# Reading a minibinder's interface with ThiS, swap by swap

The target is the thiamine biosynthesis protein ThiS from Desulfobulbales: MQVRVKLLGTLPSSYRGIYPPEGLILGVPAKTTISGLVDMLGIPREQVALVTINGLLAKADDPAVENAVIKMMQHLAGG

The starting design is a 93-residue minibinder: SAAEAEKAALQSLSPDQKKEDIRDLADIVAKQYKEGVPDDVLLYAAIKSLRFIILRTGQDMTVDDKKLAAMSRKELLDYFMGIANRILAELSQ

Folding the sequences together gives this model.
Amino acid sequence: MQVRVKLLGTLPSSYRGIYPPEGLILGVPAKTTISGLVDMLGIPREQVALVTINGLLAKADDPAVENAVIKMMQHLAGG
Amino acid sequence: SAAEAEKAALQSLSPDQKKEDIRDLADIVAKQYKEGVPDDVLLYAAIKSLRFIILRTGQDMTVDDKKLAAMSRKELLDYFMGIANRILAELSQ
């Protein structure tokens, strides 16, 4: 299935590929979870504070949705 | 330190990138409110988003989690959106 991933803040620097302005368009296995998606991007899970699927806050175990826009915001060190 | 390096990196991004991030976070918080998510989910989204915006833009203000937690849902949304919209306007000058 296909998803679009937008990375906010400095999360693009944690992604090892090219991060375009429109976000990443990724083909992922069916039933890929949010935590699985973060792992595939190579982003340490502790760096991610918020994830949304089509604008709604998601949990790590939530499955990705076909053609969803997934946004990720970094966790801030120091509190 | 790691916290200082993270702050510098967030503040070094272009004004357009800062505005895009703030708009995304404002949309996220507003959508949680509109969809009637639990109070703790809305509070979490508001606190994390507000801290990000303040740090990214170098605002001289702090997030008082207890103050935010004491607000009603509407008060919390209005407080967050007021700050976000003010900062967006400042970045557009």
């Amino acid at each position: 299935m296909q998803v679009r991933v937008k990375l906010l803040g400095t999360l693009p620097s944690s992604y090892r590929g090219i991060y375009p302005p429109e976000g990443l368009i990724l083909g992922v296995p069916a039933k890929t979870t949010i935590s699985g998606l973060v792992d595939m991007l190579g982003i340490p899970r502790e760096q991610v504070a918020l994830v949304t699927i089509n604008g709604l806050l998601a949990k790590a175990d939530d499955p990705a949705v076909e053609n969803a826009v997934i946004k990720m915001m970094q966790h801030l060190a120091g509190g | 330190s790691a916290a200082e390096a993270e702050k510098a990196a967030l503040q070094s991004l272009s004004p357009d990138q800062k505005k895009e991030d703030i708009r995304d976070l404002a949309d996220i918080v507003a959508k949680q409110y509109k969809e009637g998510v639990p109070d703790d989910v809305l509070l979490y989204a508001a606190i994390k988003s507000l801290r990000f915006i303040i740090l990214r833009t170098g605002q001289d203000m702090t997030v008082d989690d207890k103050k935010l937690a004491a607000m009603s849902r509407k008060e919390l949304l209005d407080y967050f959106m007021g700050i976000a919209n003010r900062i967006l306007a400042e970045l557009s000058q």

The site centers on the target's strands, where L8, L50 and M73 offer a nonpolar surface beside the positively charged K6 and K71. Around them lie target loops carrying G9, G55 to L57, and L76. The binder approaches with three helices. All structures and outcomes here are computed from modeled complexes, not measured.

Every swap is in the binder, and each mutant is compared with the current lead, initially the starting design.

## L25→Q

Problem: Binder L25, in helix 2, rests against target L8 and M73. Can the L25→Q mutant out-bind the starting design in the prediction?

Solution: No, it falls far short, and no reliable binding arrangement emerges. The likely reason is that a polar amide is costly to bury between two greasy side chains.

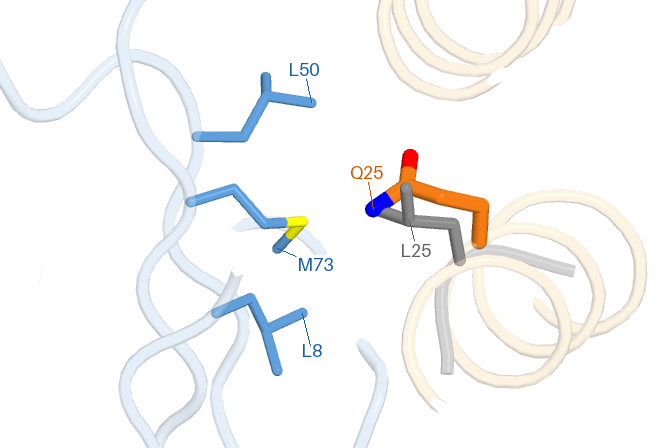
L25→Q near target L8, L50 and M73, with the old side chain gray, the new one orange and target residues blue. In every panel, a dashed line is a polar contact in that particular model; the text counts only contacts that most of the models share.

## I28→L and Y44→V

Problem: Binder I28, in helix 2, touches target T52. Binder Y44, in helix 3, lies against target L50 and hydrogen-bonds to the backbone of A49. Do I28→L and Y44→V strengthen or weaken the modeled complex?

Solution: They weaken it greatly, leaving the binder's placement uncertain. Valine lacks tyrosine's reach and hydroxyl, and leucine branches differently from isoleucine, so either swap could be responsible.

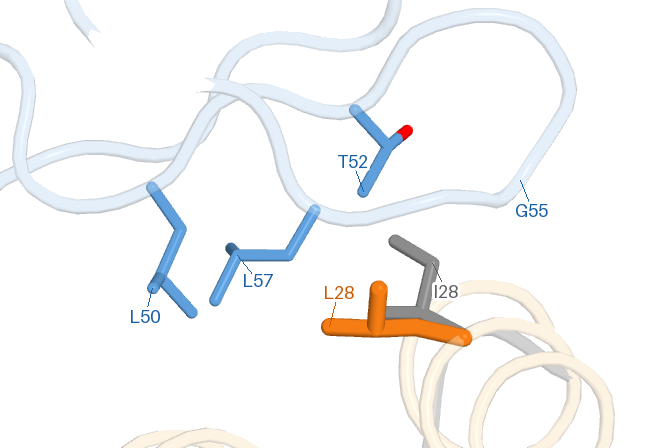
I28→L near target L50, T52, G55 and L57.

## K48→H

Problem: Binder K48, in helix 3, leans on target L50. Does K48→H hurt predicted binding?

Solution: No, it is essentially unchanged, and the lead stays. Histidine only grazes target A49, L50, M73 and H75, while binder F52 loses touch with target L76. Lysine's contact here seems to matter little.

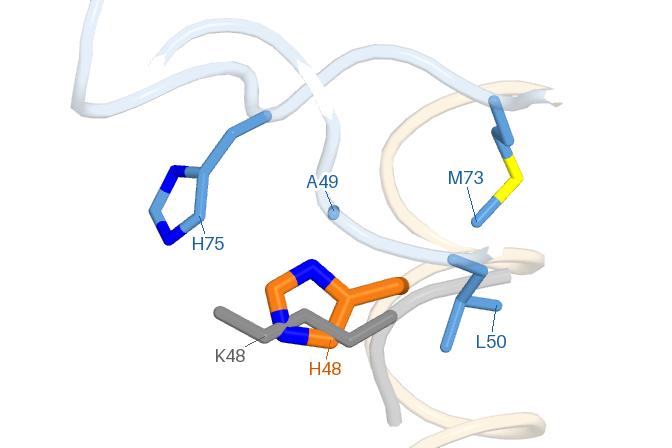
K48→H near target A49, L50, M73 and H75.

## D24→E and A45→K

Problem: Binder D24, in helix 2, forms salt bridges with target K6 and K71. Binder A45, in helix 3, just brushes target L57. Is the mutant with D24→E and A45→K predicted to out-bind the lead?

Solution: No, it falls far short, with no dependable docking. Glutamate keeps the charge but lengthens the side chain, while lysine brings a charge beside a leucine. The second looks more disruptive, but the pair cannot be separated.

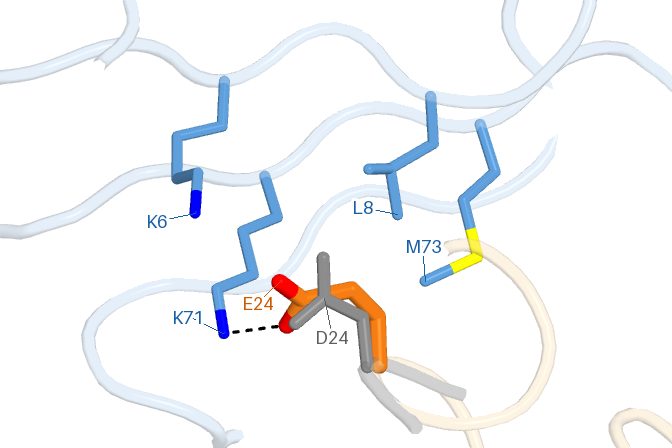
D24→E near target K6, L8, K71 and M73.

## A45→V

Problem: Binder A45 offers target L57 only a methyl group. Does A45→V strengthen or weaken the computed complex?

Solution: It strengthens it, and the mutant becomes the lead. Valine settles against target L57, as does binder Y44, while binder Q32 gives up its packing there. Binder I28 also reaches target K71. A little more nonpolar bulk probably fills a gap.

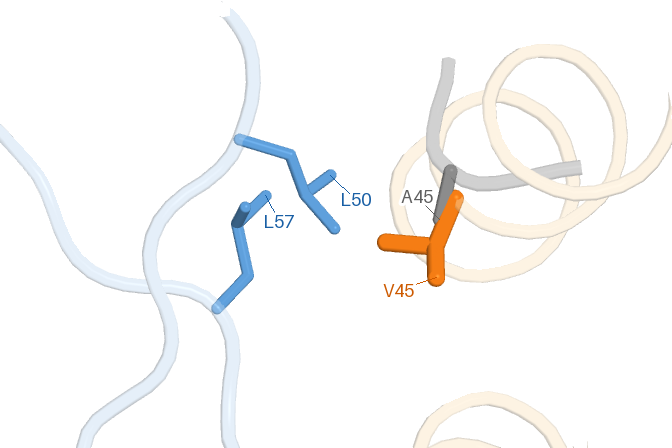
A45→V near target L50 and L57.

## Q32→L

Problem: Binder Q32, in helix 2, hydrogen-bonds to the backbone of target G55 and L57 and touches L56. Does Q32→L hurt predicted binding?

Solution: Yes, badly, and the complex can no longer be modeled with confidence. Leucine cannot make those hydrogen bonds, which probably leaves the loop's polar backbone without a partner.

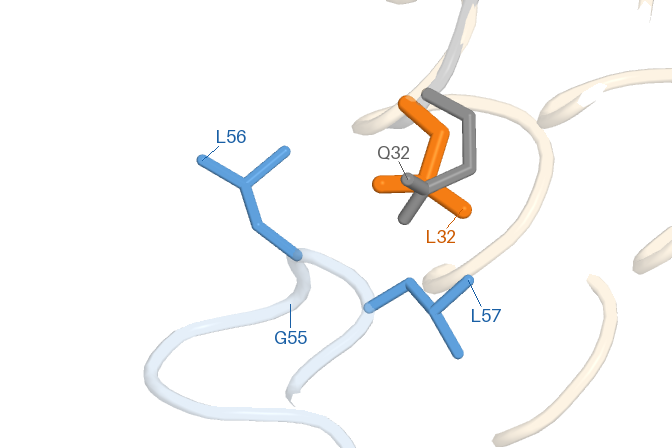
Q32→L near target G55, L56 and L57, with the mutant laid onto the earlier design's pose.

## L10→R and L55→V

Problem: Binder L10, in helix 1, touches target G9, T10 and Q74. Binder L55, in helix 3, meets target L76. Can the mutant with L10→R and L55→V out-bind the lead in the model?

Solution: Yes, it can, and both swaps carry forward. Valine still meets target L76, but arginine finds no lasting partner, and binder E6 loses its hydrogen bond to target Q74. These contacts do not explain the gain.

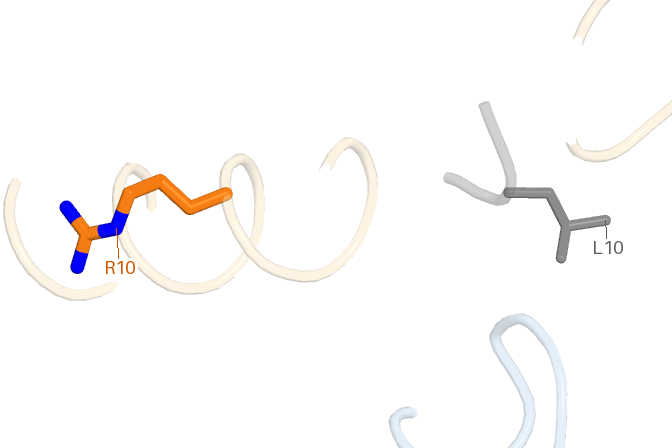
L10→R, with the old binder laid onto the new pose and no target residue close enough to draw.

## Q32→N

Problem: The amide of binder Q32 spans the backbone of target G55 and L57. Does Q32→N strengthen or weaken the predicted complex?

Solution: It weakens it. Asparagine keeps the bond to target G55 and the contact with L56, but drops the bond to L57. Binder V45 also loses a contact with target L50. The amide appears to need glutamine's extra carbon to reach across the loop.

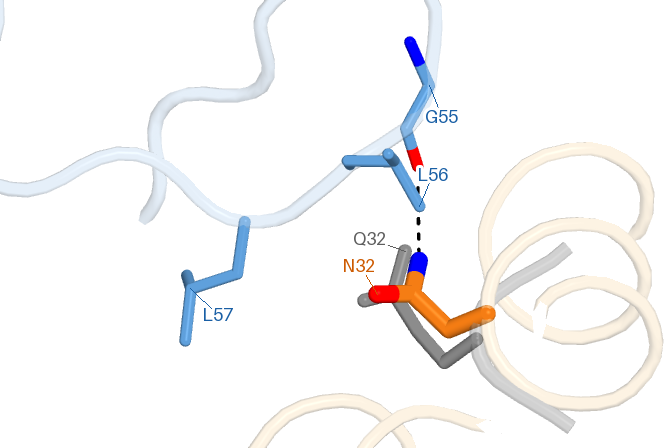
Q32→N near target G55, L56 and L57.

## E20→D

Problem: Binder E20, in helix 2, forms a salt bridge with target K6. Is E20→D expected to hurt binding?

Solution: No, predicted binding is essentially unchanged, and the lead stays. The shorter aspartate makes no persistent contact, which suggests the bridge contributes little. Water often competes effectively with surface charge pairs.

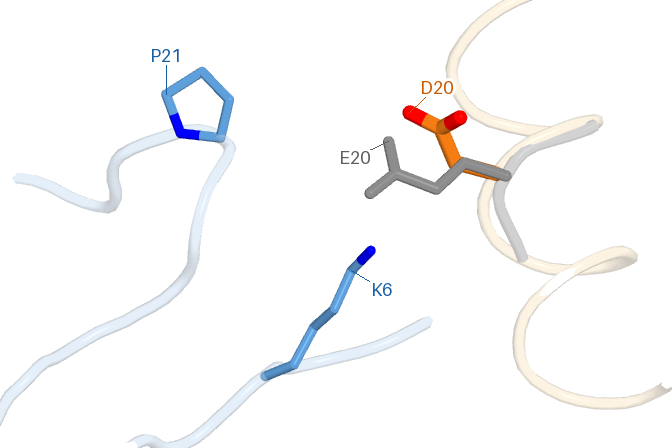
E20→D near target K6 and P21.

## D21→Y

Problem: Binder D21, in helix 2, touches target L8 and hydrogen-bonds to the backbone of G9. Can the D21→Y mutant out-bind the lead in the prediction?

Solution: No, it falls far short. Tyrosine lies against target G9 and M73 without the hydrogen bond. Binder D24 trades its packing on target K71 for L8, binder E20 loses target K6, and binder K31 loses target L56. The bulky ring probably displaces helix 2.

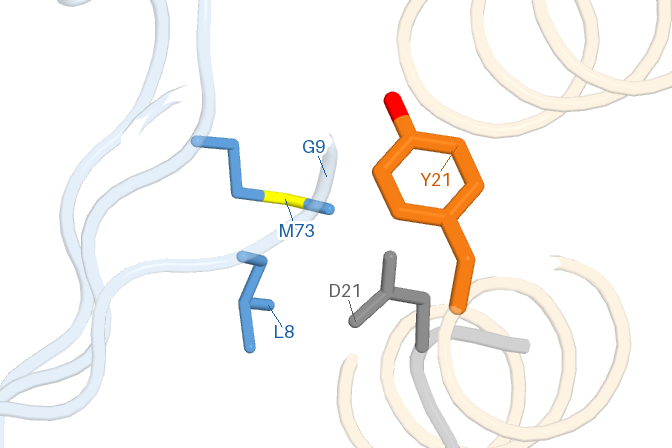
D21→Y near target L8, G9 and M73.

## V45→A and V55→L

Problem: In the lead, binder V45 touches target L50 and L57, and binder V55 touches target L76. Do V45→A and V55→L, which restore the starting residues, strengthen or weaken the modeled complex?

Solution: They weaken it. Leucine still meets target L76, but alanine touches only L57. Binder Q32 regains its packing on target L57, and binder I28 loses target K71. This fits the earlier benefit of V45, though position 55 may also contribute.

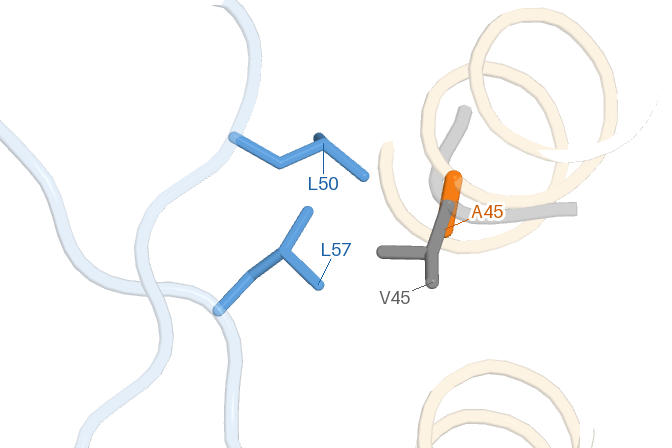
V45→A near target L50 and L57.

## Q32→M

Problem: Binder Q32 holds the backbone of target G55 and L57 while resting on L56. Does Q32→M hurt computed binding?

Solution: Yes, severely, and no convincing complex forms. Methionine has roughly glutamine's length but no amide. Taken with leucine and asparagine, it suggests that this position needs both reach and hydrogen bonding.

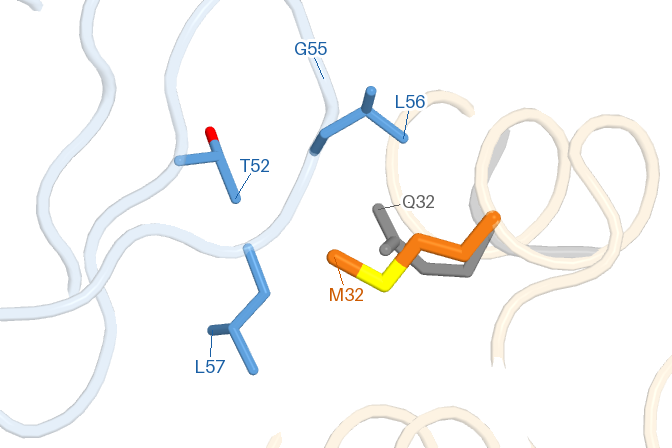
Q32→M near target T52, G55, L56 and L57.

## I28→V and F52→P

Problem: Binder I28 touches target T52 and K71. Binder F52, in helix 3, nestles among target L8, G9, M73, Q74 and L76. Is the mutant with I28→V and F52→P predicted to out-bind the lead?

Solution: No, it falls far short, without a trustworthy placement. Proline removes the aromatic ring and tends to break helices, making it the likelier cause, though the smaller valine may share the blame.

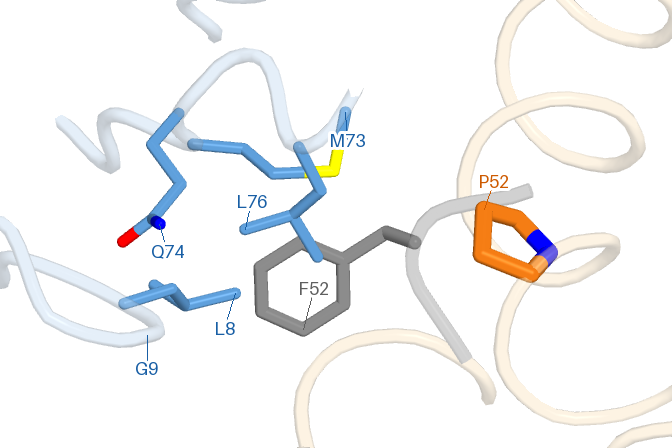
F52→P near target L8, G9, M73, Q74 and L76, with the mutant laid onto the earlier design's pose.

## R56→Q

Problem: Binder R56, in helix 3, rests against target G9. Does R56→Q strengthen or weaken the predicted complex?

Solution: It strengthens it, giving a new lead. Glutamine only skims target G9 and L76, but binder A9 now meets target T10, binder L13 meets target G9, and binder E6 regains its bond to target Q74. Removing the long, charged side chain may let helix 1 settle closer.

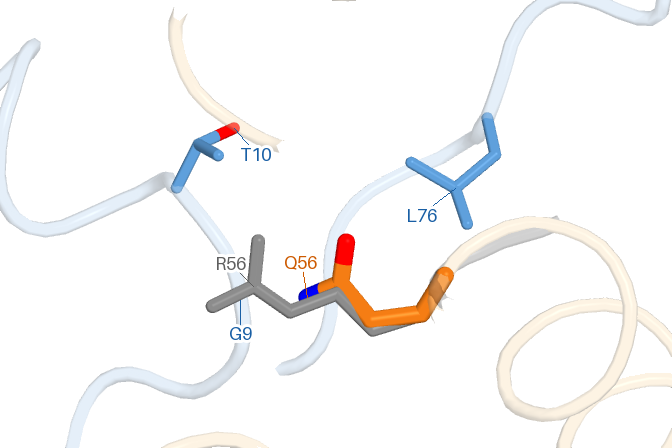
R56→Q near target G9, T10 and L76.

## R10→L and D24→M

Problem: Binder R10 hardly reaches target T10 and L76, while binder D24 pairs with target K6 and K71. Do R10→L and D24→M hurt predicted binding?

Solution: No, they help, and both carry forward. Leucine lies against target G9 and T10, and methionine against target K6, L8 and K71. Lost are D24's salt bridges and the binder's links from E20 to target K6, E6 to target Q74, and A9 to target T10. Lysines have greasy stems, so nonpolar packing may repay the lost charge pairs, but neither swap can be credited alone.

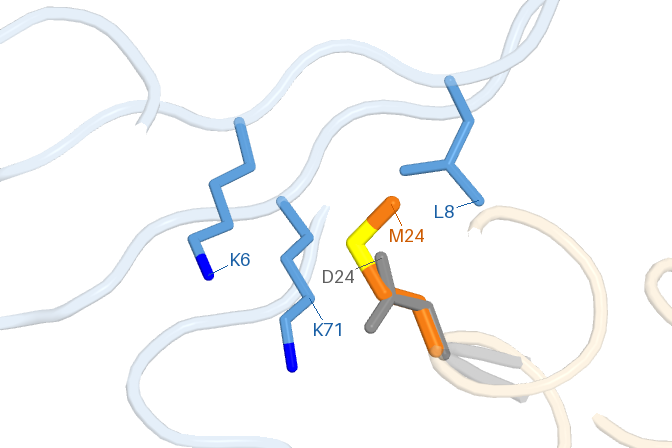
D24→M near target K6, L8 and K71.

## D21→Q

Problem: Binder D21 still touches target L8 and bonds to the backbone of G9. Can the D21→Q mutant out-bind the lead in the model?

Solution: No, it falls short. Glutamine keeps both interactions, and binder Y44 gains a bond to the backbone of target A49, so the contacts do not explain the loss. Since tyrosine also lost here, aspartate's small size or charge may matter.

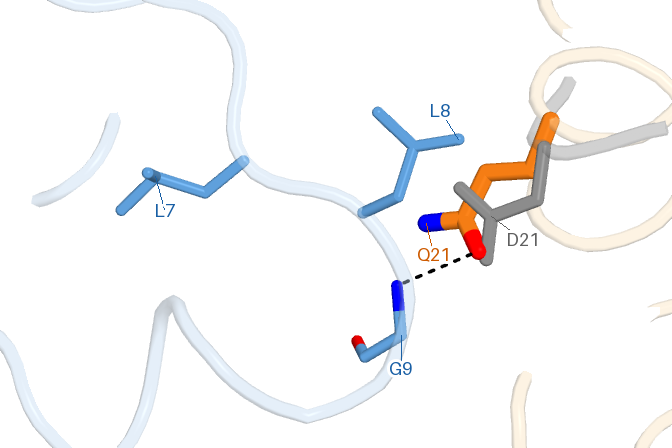
D21→Q near target L7, L8 and G9.

## I28→A and V45→A

Problem: Binder I28 touches target T52 and K71, and binder V45 touches target L57. Do I28→A and V45→A strengthen or weaken the computed complex?

Solution: They weaken it. Binder A28 only grazes target T52 and G55, while binder A45 still meets target L57. Binder E6, Q32 and K48 gain contacts with target L76, L57 and L50, respectively, but binder F52 loses target L8. Trimming both side chains probably loosens the fit.

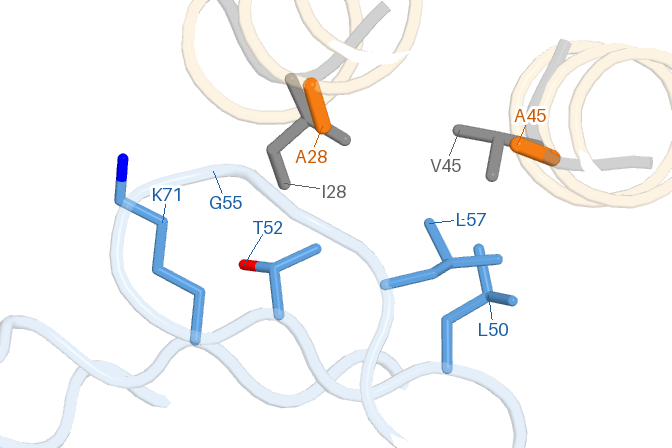
I28→A and V45→A near target L50, T52, G55, L57 and K71.

## What ThiS wants from a binder

The best design carries D24→M, A45→V, L55→V and R56→Q, with leucine restored at position 10. Its interface is confidently modeled, and it is predicted to bind far better than the start.

Its sequence is: SAAEAEKAALQSLSPDQKKEDIRMLADIVAKQYKEGVPDDVLLYVAIKSLRFIIVQTGQDMTVDDKKLAAMSRKELLDYFMGIANRILAELSQ

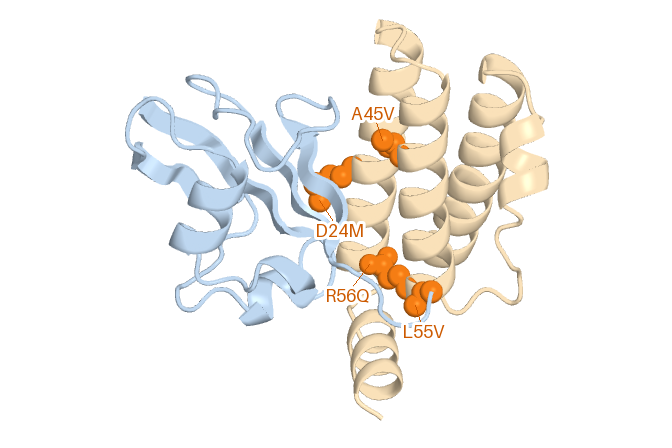
The whole final complex, with the target pale blue, the binder pale orange and side chains that differ from the start as orange spheres.

The predictions favor a nonpolar center, with binder L25 against target L8 and M73, and binder V45 against target L57. Binder I28, Y44 and F52 extend that surface and seem worth keeping, although they were changed only in pairs. Binder L10, M24 and V55 also suit the site, with the same caveat.

The favored polar anchors are binder Q32, long enough to bond to the backbone of target G55 and L57, and the short D21 at target G9. Glutamine is preferred to arginine at binder position 56, while positions 20 and 48 tolerate the swaps tried.

The predictions argue against a polar residue at binder position 25, a shorter or nonpolar one at 32, larger ones at 21, and probably lysine at 45 or proline at 52. Salt bridges to the target's lysines appear dispensable when close nonpolar packing takes their place.